Fitting a helical minibinder to a DsrE family protein

A surface of small side chains and exposed backbone gives a binder little to grip, and acidic groups around it are costly to bury without a partner. This site on a DsrE family protein from a Myxococcales bacterium posed both problems, with alanines, serines, leucines and a glycine flanked by carboxylates. Nothing was measured in a lab: the structures were predicted, and each effect was judged from a computed score.

Target sequence: MQEPELQIVLLSGPEDIQRATFGMASALAAASSGITVAVVLSMRGAYWAAPHASQGTSVPEFPTVETLMHELHALDVPILACSSCVDNYCPSPVNGDGLRTLRSGVERVGLGLVAIRMASARTIVC

Starting binder, 83 residues: GLSPSFSWFINLFMRPMMRAIEELRKELEGKPEARKIFAELLEVVRELERALEEGASEDEIRKIMRRIYRLLVKLRRAIREEQ

The binder met the target with its first and third helices. Each variant was built on the template, the best design up to that point, and compared with it.

The first variant had tyrosine in place of Phe9, tyrosine in place of Leu72 and glutamate in place of Arg76. It was predicted to bind much more weakly and had no reliable pose. In the template, Phe9 on helix 1 lay against target Leu28 and Glu71, while on helix 3 Leu72 covered target Ser33 and Gly34 and Arg76 formed a salt bridge with target Glu5. Charge reversal beside Glu5 was a plausible cause, though not isolated.

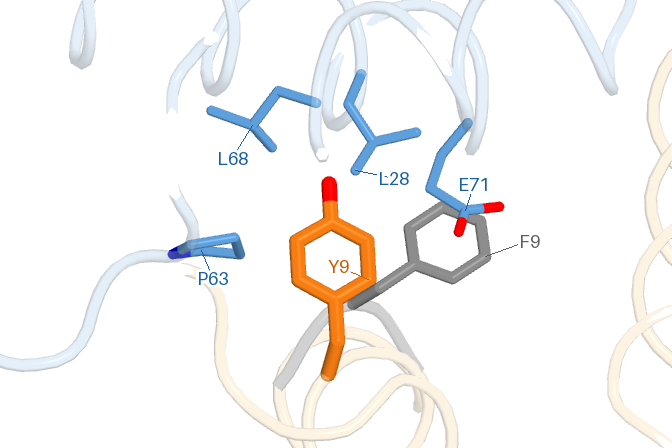
Tyrosine (orange) in place of Phe9 (gray), overlaid on the template's pose near target Leu28 and Glu71 (blue). Here and below, any dashes link polar atoms that lie close in one sampled model; only those that persist from model to model count as bonds in the text.

Leucine in place of Phe6, with aspartate in place of Leu72, was computed to be highly unfavorable, and the binder's position became uncertain. Phe6 on helix 1 had rested on target Glu71. Aspartate may have been costly to bury against target Ser33 and Gly34, which offered no compensating charge.

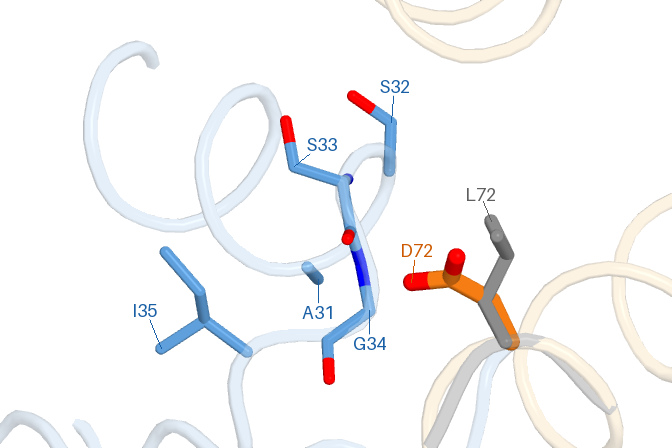
Aspartate in place of Leu72, overlaid near target Ser33 and Gly34.

Histidine in place of Phe9 was predicted to weaken binding. It still touched target Leu28 and Glu71 and added a hydrogen bond to the latter, but binder Phe6, Phe13 and Pro16 each lost a packing contact. The new bond apparently did not repay the looser fit along helix 1.

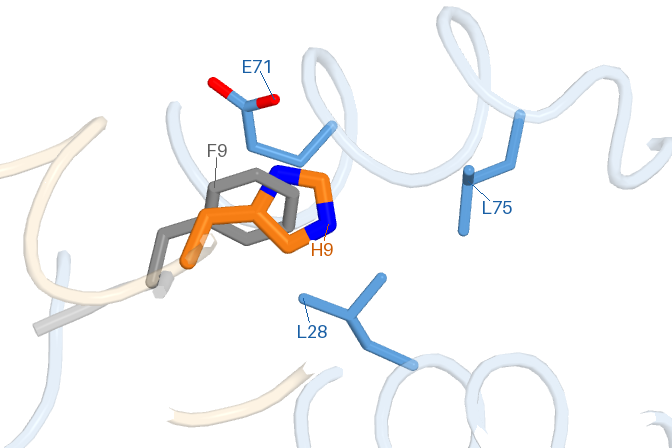
Histidine in place of Phe9, with target Leu28, Glu71 and Leu75.

Aspartate in place of Phe9 and leucine in place of Arg76 gave a variant far inferior by the score, with no dependable pose. The first put an acid where a ring had met target Glu71. The second removed the side chain that had paired with target Glu5 and hydrogen-bonded to the Gly34 backbone. Either could have been responsible.

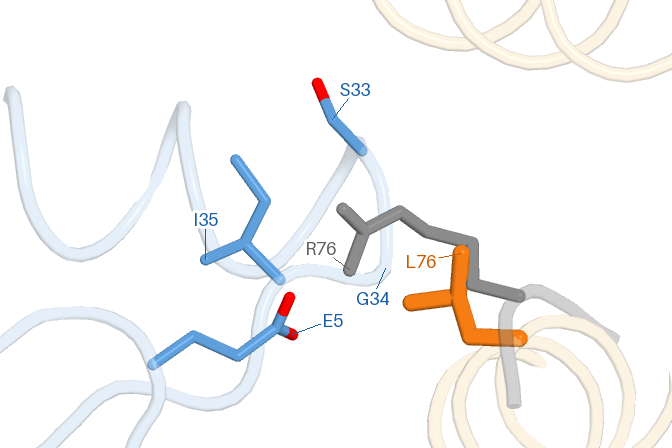
Leucine in place of Arg76, overlaid near target Glu5, Gly34 and Ile35.

Alanine in place of Leu72, on its own, was predicted to be very harmful. No convincing complex emerged. Target Ser33 and Gly34 have almost no side chain to offer, so the binder probably had to supply the bulk here, and a methyl group fell short.

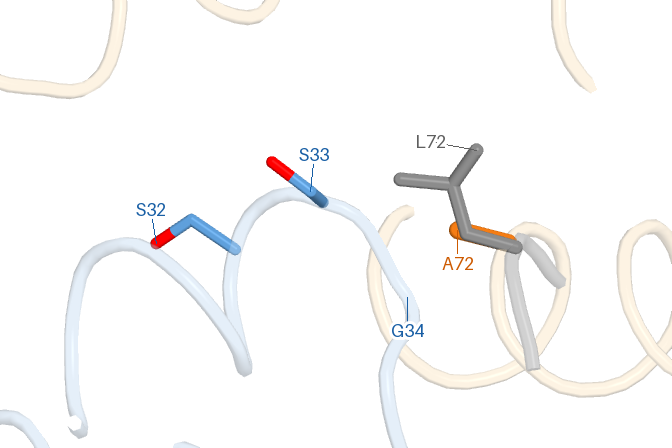
Alanine in place of Leu72, with target Ser32, Ser33 and Gly34.

Asparagine in place of Phe13, leucine in place of Arg62 and threonine in place of Arg77 were together predicted to weaken binding greatly, leaving the pose unresolved. Phe13 on helix 1 had covered target Ser32 and Leu75. On helix 3, Arg62 had formed a salt bridge with target Glu71, and Arg77 a hydrogen bond with target Gln2. The separate costs could not be told apart.

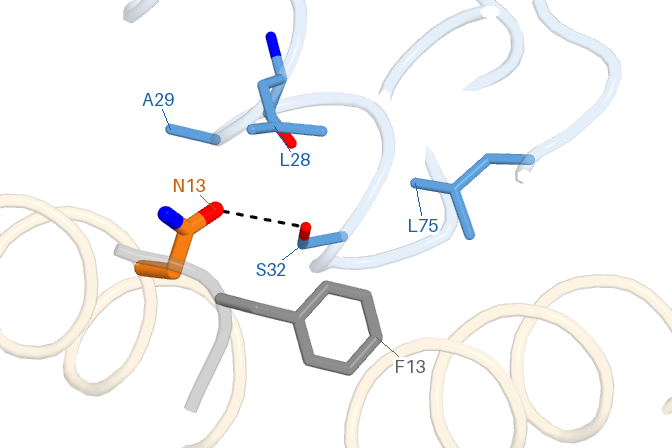
Asparagine in place of Phe13, with target Ser32 and Leu75.

With only histidine in place of Arg76, the binder was predicted to bind far more weakly and found no settled position. Histidine is shorter and mostly neutral, so it probably could not reproduce arginine's reach to target Glu5 and the Gly34 backbone.

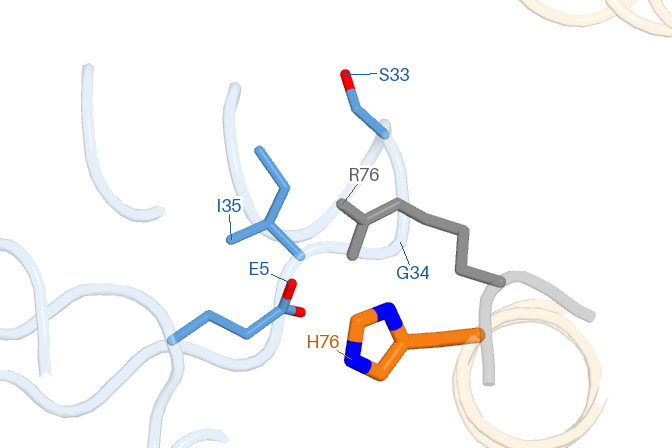
Histidine in place of Arg76, overlaid near target Glu5 and Gly34.

Valine in place of Ala20, with tryptophan in place of Tyr69, was computed to be strongly unfavorable and yielded no trustworthy pose. Ala20 on helix 1 had sat against target Ser33, and Tyr69 on helix 3 against target Ala31. Both mutations added bulk at close contacts, which suggested crowding.

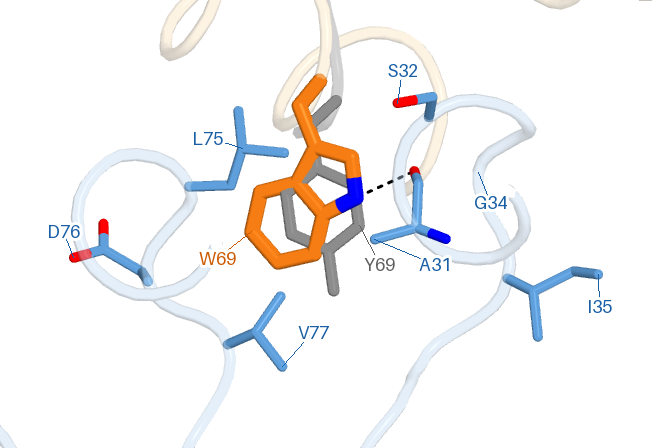
Tryptophan in place of Tyr69, with target Ala31, Ile35 and Leu75.

Arginine in place of Phe9, with histidine in place of Arg70, was predicted to bind more tightly and became the template. Arg9 traded the ring's packing for a salt bridge with target Glu71, while binder Trp8 picked up contacts with target Leu28 and Glu71. His70, on helix 3, packed against and hydrogen-bonded to target Asp76, replacing a salt bridge. Both acids thus had polar partners, though neither mutation could be credited alone. Binder Arg76 lost its bonds to target Glu5 and Gly34, so those particular bonds appeared dispensable.

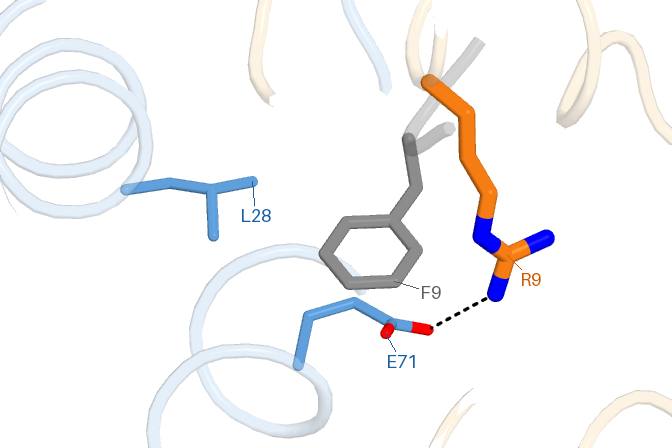
Arginine in place of Phe9, with target Leu28 and Glu71.

Tryptophan in place of Met17 was far inferior by the score. Methionine on helix 1 had only grazed target Ser32, whereas tryptophan hydrogen-bonded to its backbone, and binder Arg76 regained its earlier bonds. Binder Trp8 left target Leu28, perhaps because the large ring shifted the helix, but the contacts did not explain so large a drop.

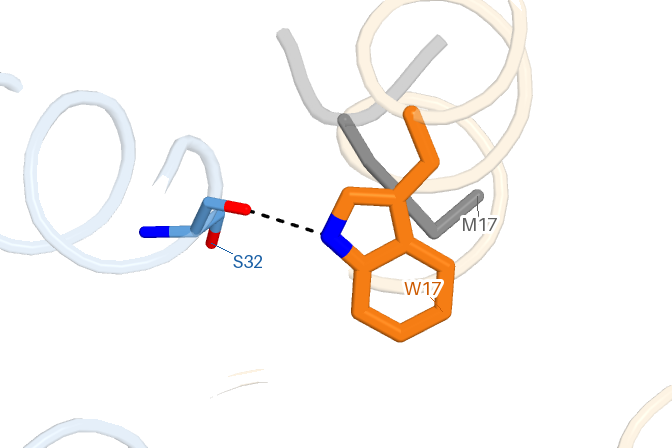
Tryptophan in place of Met17, with target Ser32.

Alanine in place of Arg9, phenylalanine in place of Leu12 and phenylalanine in place of Tyr69 were predicted to be very harmful together. The model offered no firm pose. The mutations removed the Arg9 salt bridge to target Glu71, enlarged a helix 1 residue fitted against target Ala25 and Leu28, and deleted a hydroxyl from the ring beside target Ala31 and Leu75. Any of these might have mattered.

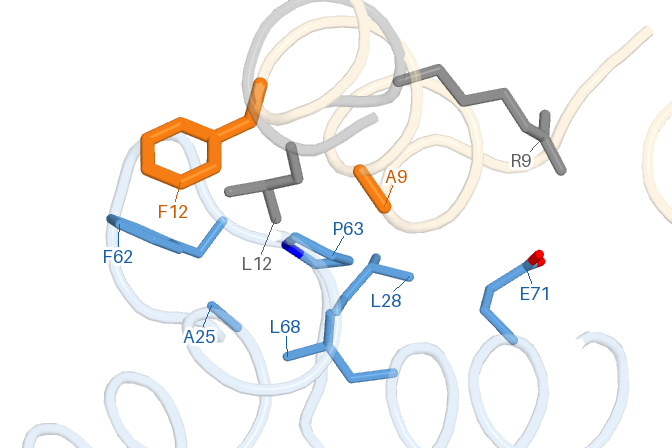
Phenylalanine in place of Leu12 and alanine in place of Arg9, overlaid near target Ala25, Leu28 and Glu71.

Arginine in place of Tyr69 was predicted to strengthen binding and was carried forward. It kept tyrosine's packing on target Ala31 and Leu75 and added hydrogen bonds to the backbone of target Ala31, Ile35 and Leu75. A guanidinium group can donate to several carbonyl oxygens at once, which likely suited this exposed backbone. The gain came even though binder Arg9 lost its salt bridge.

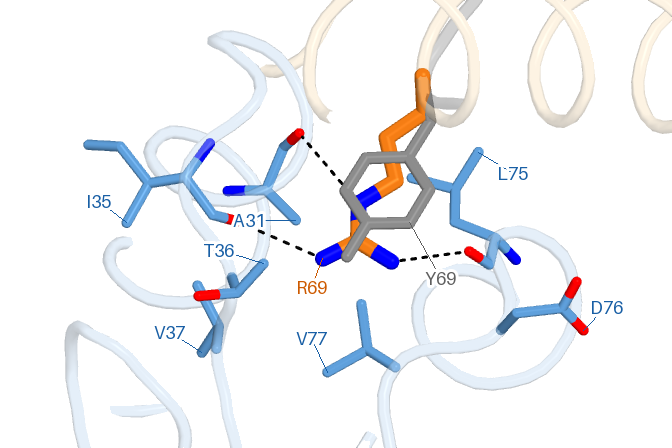
Arginine in place of Tyr69, with target Ala31, Ile35 and Leu75.

Glycine in place of Ser5, valine in place of Phe6 and methionine in place of Pro16 were computed to be highly unfavorable. Positions 5 and 6, early in helix 1, had no lasting target contact before or after. Met16 kept proline's contacts with target Ala29 and Ser32 and reached Ser33, and binder Arg9 recovered its salt bridge. Binder Leu12, however, lost its packing on target Ala25 and its backbone hydrogen bond to Ser32. The contacts singled out no cause.

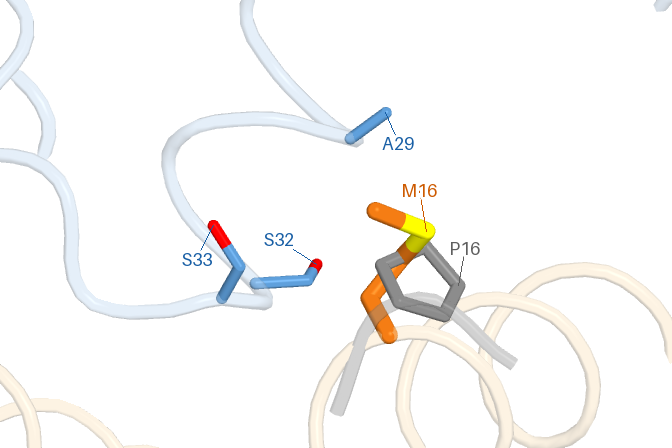
Methionine in place of Pro16, with target Ala29, Ser32 and Ser33.

Glycine in place of Ser5, valine in place of Arg9 and alanine in place of Glu43 were predicted to be harmless but no real help, so the template stayed. Val9 packed on target Leu28 and Glu71, where arginine no longer had a steady contact, and binder Trp8 moved from those residues toward target Glu61 and Phe62. Gly5 just brushed target Pro63 and Thr67, and position 43 on helix 2 remained off the interface. Gains and losses seemed to balance.

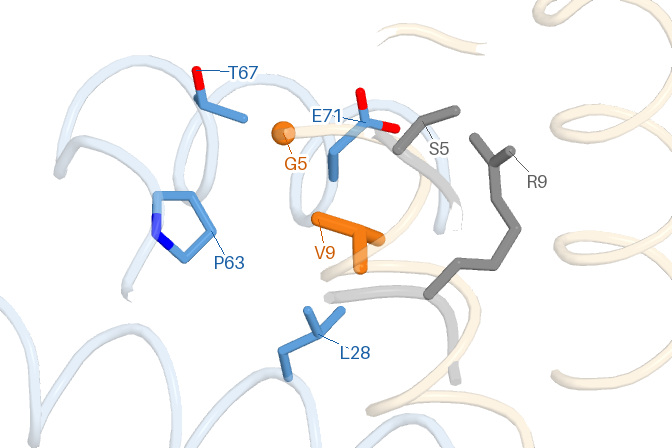
Valine in place of Arg9 and glycine in place of Ser5, with target Leu28, Pro63, Thr67 and Glu71.

A variant with leucine in place of Phe13, serine in place of Arg69 and histidine in place of Arg76 was predicted to bind much more weakly, with no credible pose. It shrank the cover over target Ser32 and Leu75 and removed two arginines that bonded to target backbone, Arg76 by then to Ser33. Serine was presumably too short to bridge Arg69's partners, and histidine at 76 had already been costly alone.

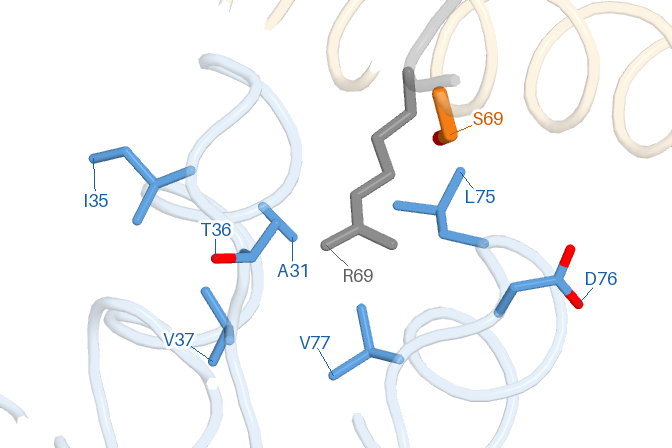
Serine in place of Arg69, overlaid near target Ala31, Ile35 and Leu75.

Alanine in place of Ser5, alanine in place of Val45 and histidine in place of Arg69 were far inferior by the score. His69 kept the packing and the bond to target Ala31 but lost the bonds to the Ile35 and Leu75 backbone. That was the most visible explanation. Neither alanine site touched the target, although shrinking Val45 on helix 2 could have loosened the binder's own fold.

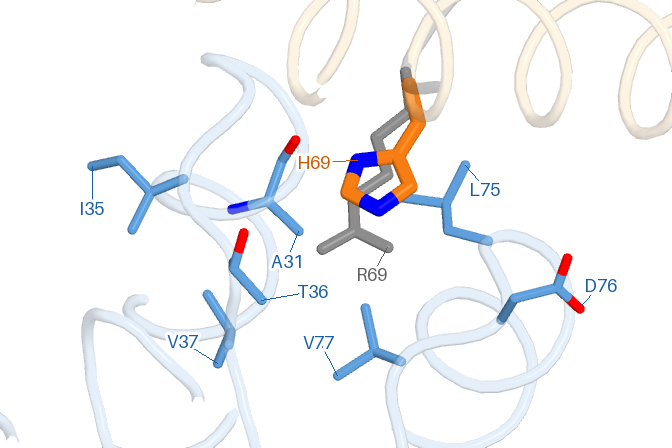
Histidine in place of Arg69, with target Ala31, Ile35 and Leu75.

Glycine in place of Phe13, leucine in place of Pro16 and alanine in place of Val73 were predicted to weaken binding sharply. Gly13 gave up the ring's packing on target Ser32 and Leu75 and made a backbone hydrogen bond to Glu71. Leu16 met target Leu28 and Ala29 instead of Ala29 and Ser32, and Ala73 on helix 3 kept target Gly34 but lost Thr36. Binder Met17 and Met65 took over the ring's partners while Trp8 lost contacts, suggesting that helix 1 had slipped.

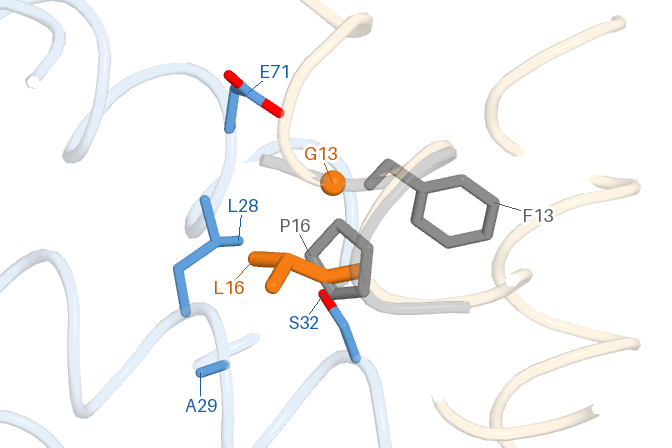
Leucine in place of Pro16 and glycine in place of Phe13, with the template overlaid on the new pose near target Leu28, Ala29, Ser32 and Glu71.

Leucine in place of Ile21, with threonine in place of Leu41, was computed to be neutral and was not kept. These positions, on helices 1 and 2, made no sustained contact with the target in either form.

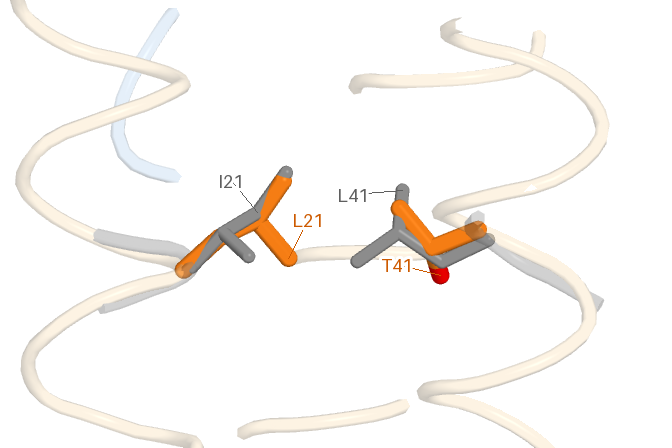
Leucine in place of Ile21 and threonine in place of Leu41, with no target residue near enough to draw.

Valine in place of Arg9, methionine in place of Pro16 and glutamine in place of Arg77 were predicted to be helpful, giving a new template. Val9 packed on target Leu28 and Glu71, and Met16 extended proline's coverage of target Ala29 and Ser32 to Ser33. Binder Phe6 returned to target Glu71, and Trp8 left Leu28 and Glu71 to hydrogen-bond to the target Glu61 backbone and pack on Phe62. Position 77 had no steady contact either way. Better nonpolar coverage was a reasonable explanation, but Val9 had appeared in a neutral variant and Met16 in a much inferior one, so the gain belonged to the combination.

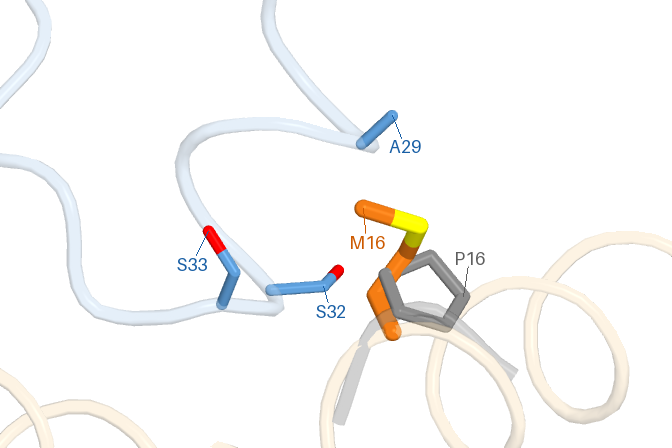
Methionine in place of Pro16, with target Ala29, Ser32 and Ser33.

This was the best design overall, far superior to the start by the score and with a confidently predicted interface. It carried Val9, Met16, Arg69, His70 and Gln77.

Final binder: GLSPSFSWVINLFMRMMMRAIEELRKELEGKPEARKIFAELLEVVRELERALEEGASEDEIRKIMRRIRHLLVKLRQAIREEQ

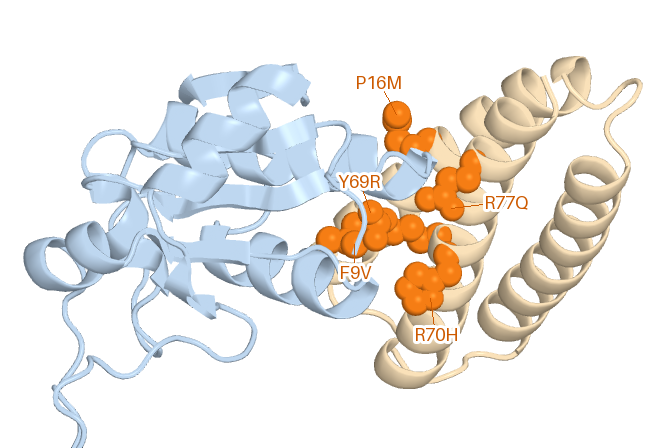
The final complex, with the target pale blue, the binder pale orange and side chains that differ from the start as orange spheres.

On helix 1, the predictions favored a largely nonpolar face: Phe6 and Val9 against target Glu71, Val9 and Leu12 over Leu28, Phe13 across Ser32 and Leu75, Met16 and Ala20 at Ser33, and Trp8 against the Glu61 to Pro63 loop. On helix 3, they favored long hydrogen-bond donors aimed at exposed backbone, most clearly Arg69 and Arg76, with Leu72 and Val73 supplying bulk over target Ser33, Gly34 and Thr36. Polar partners met the surrounding acids, with binder Arg62 at target Glu71, His70 at Asp76 and Arg80 at Glu5.

The predictions disfavored alanine at binder position 72, histidine at 9 or 76, and tryptophan at 17, each tried alone. Less certainly, since other mutations came along, they argued against acids at the interface and shorter residues at 13 or 69. An added hydrogen bond was no guarantee of a predicted gain, and its value seemed to depend on the fit of the neighboring residues.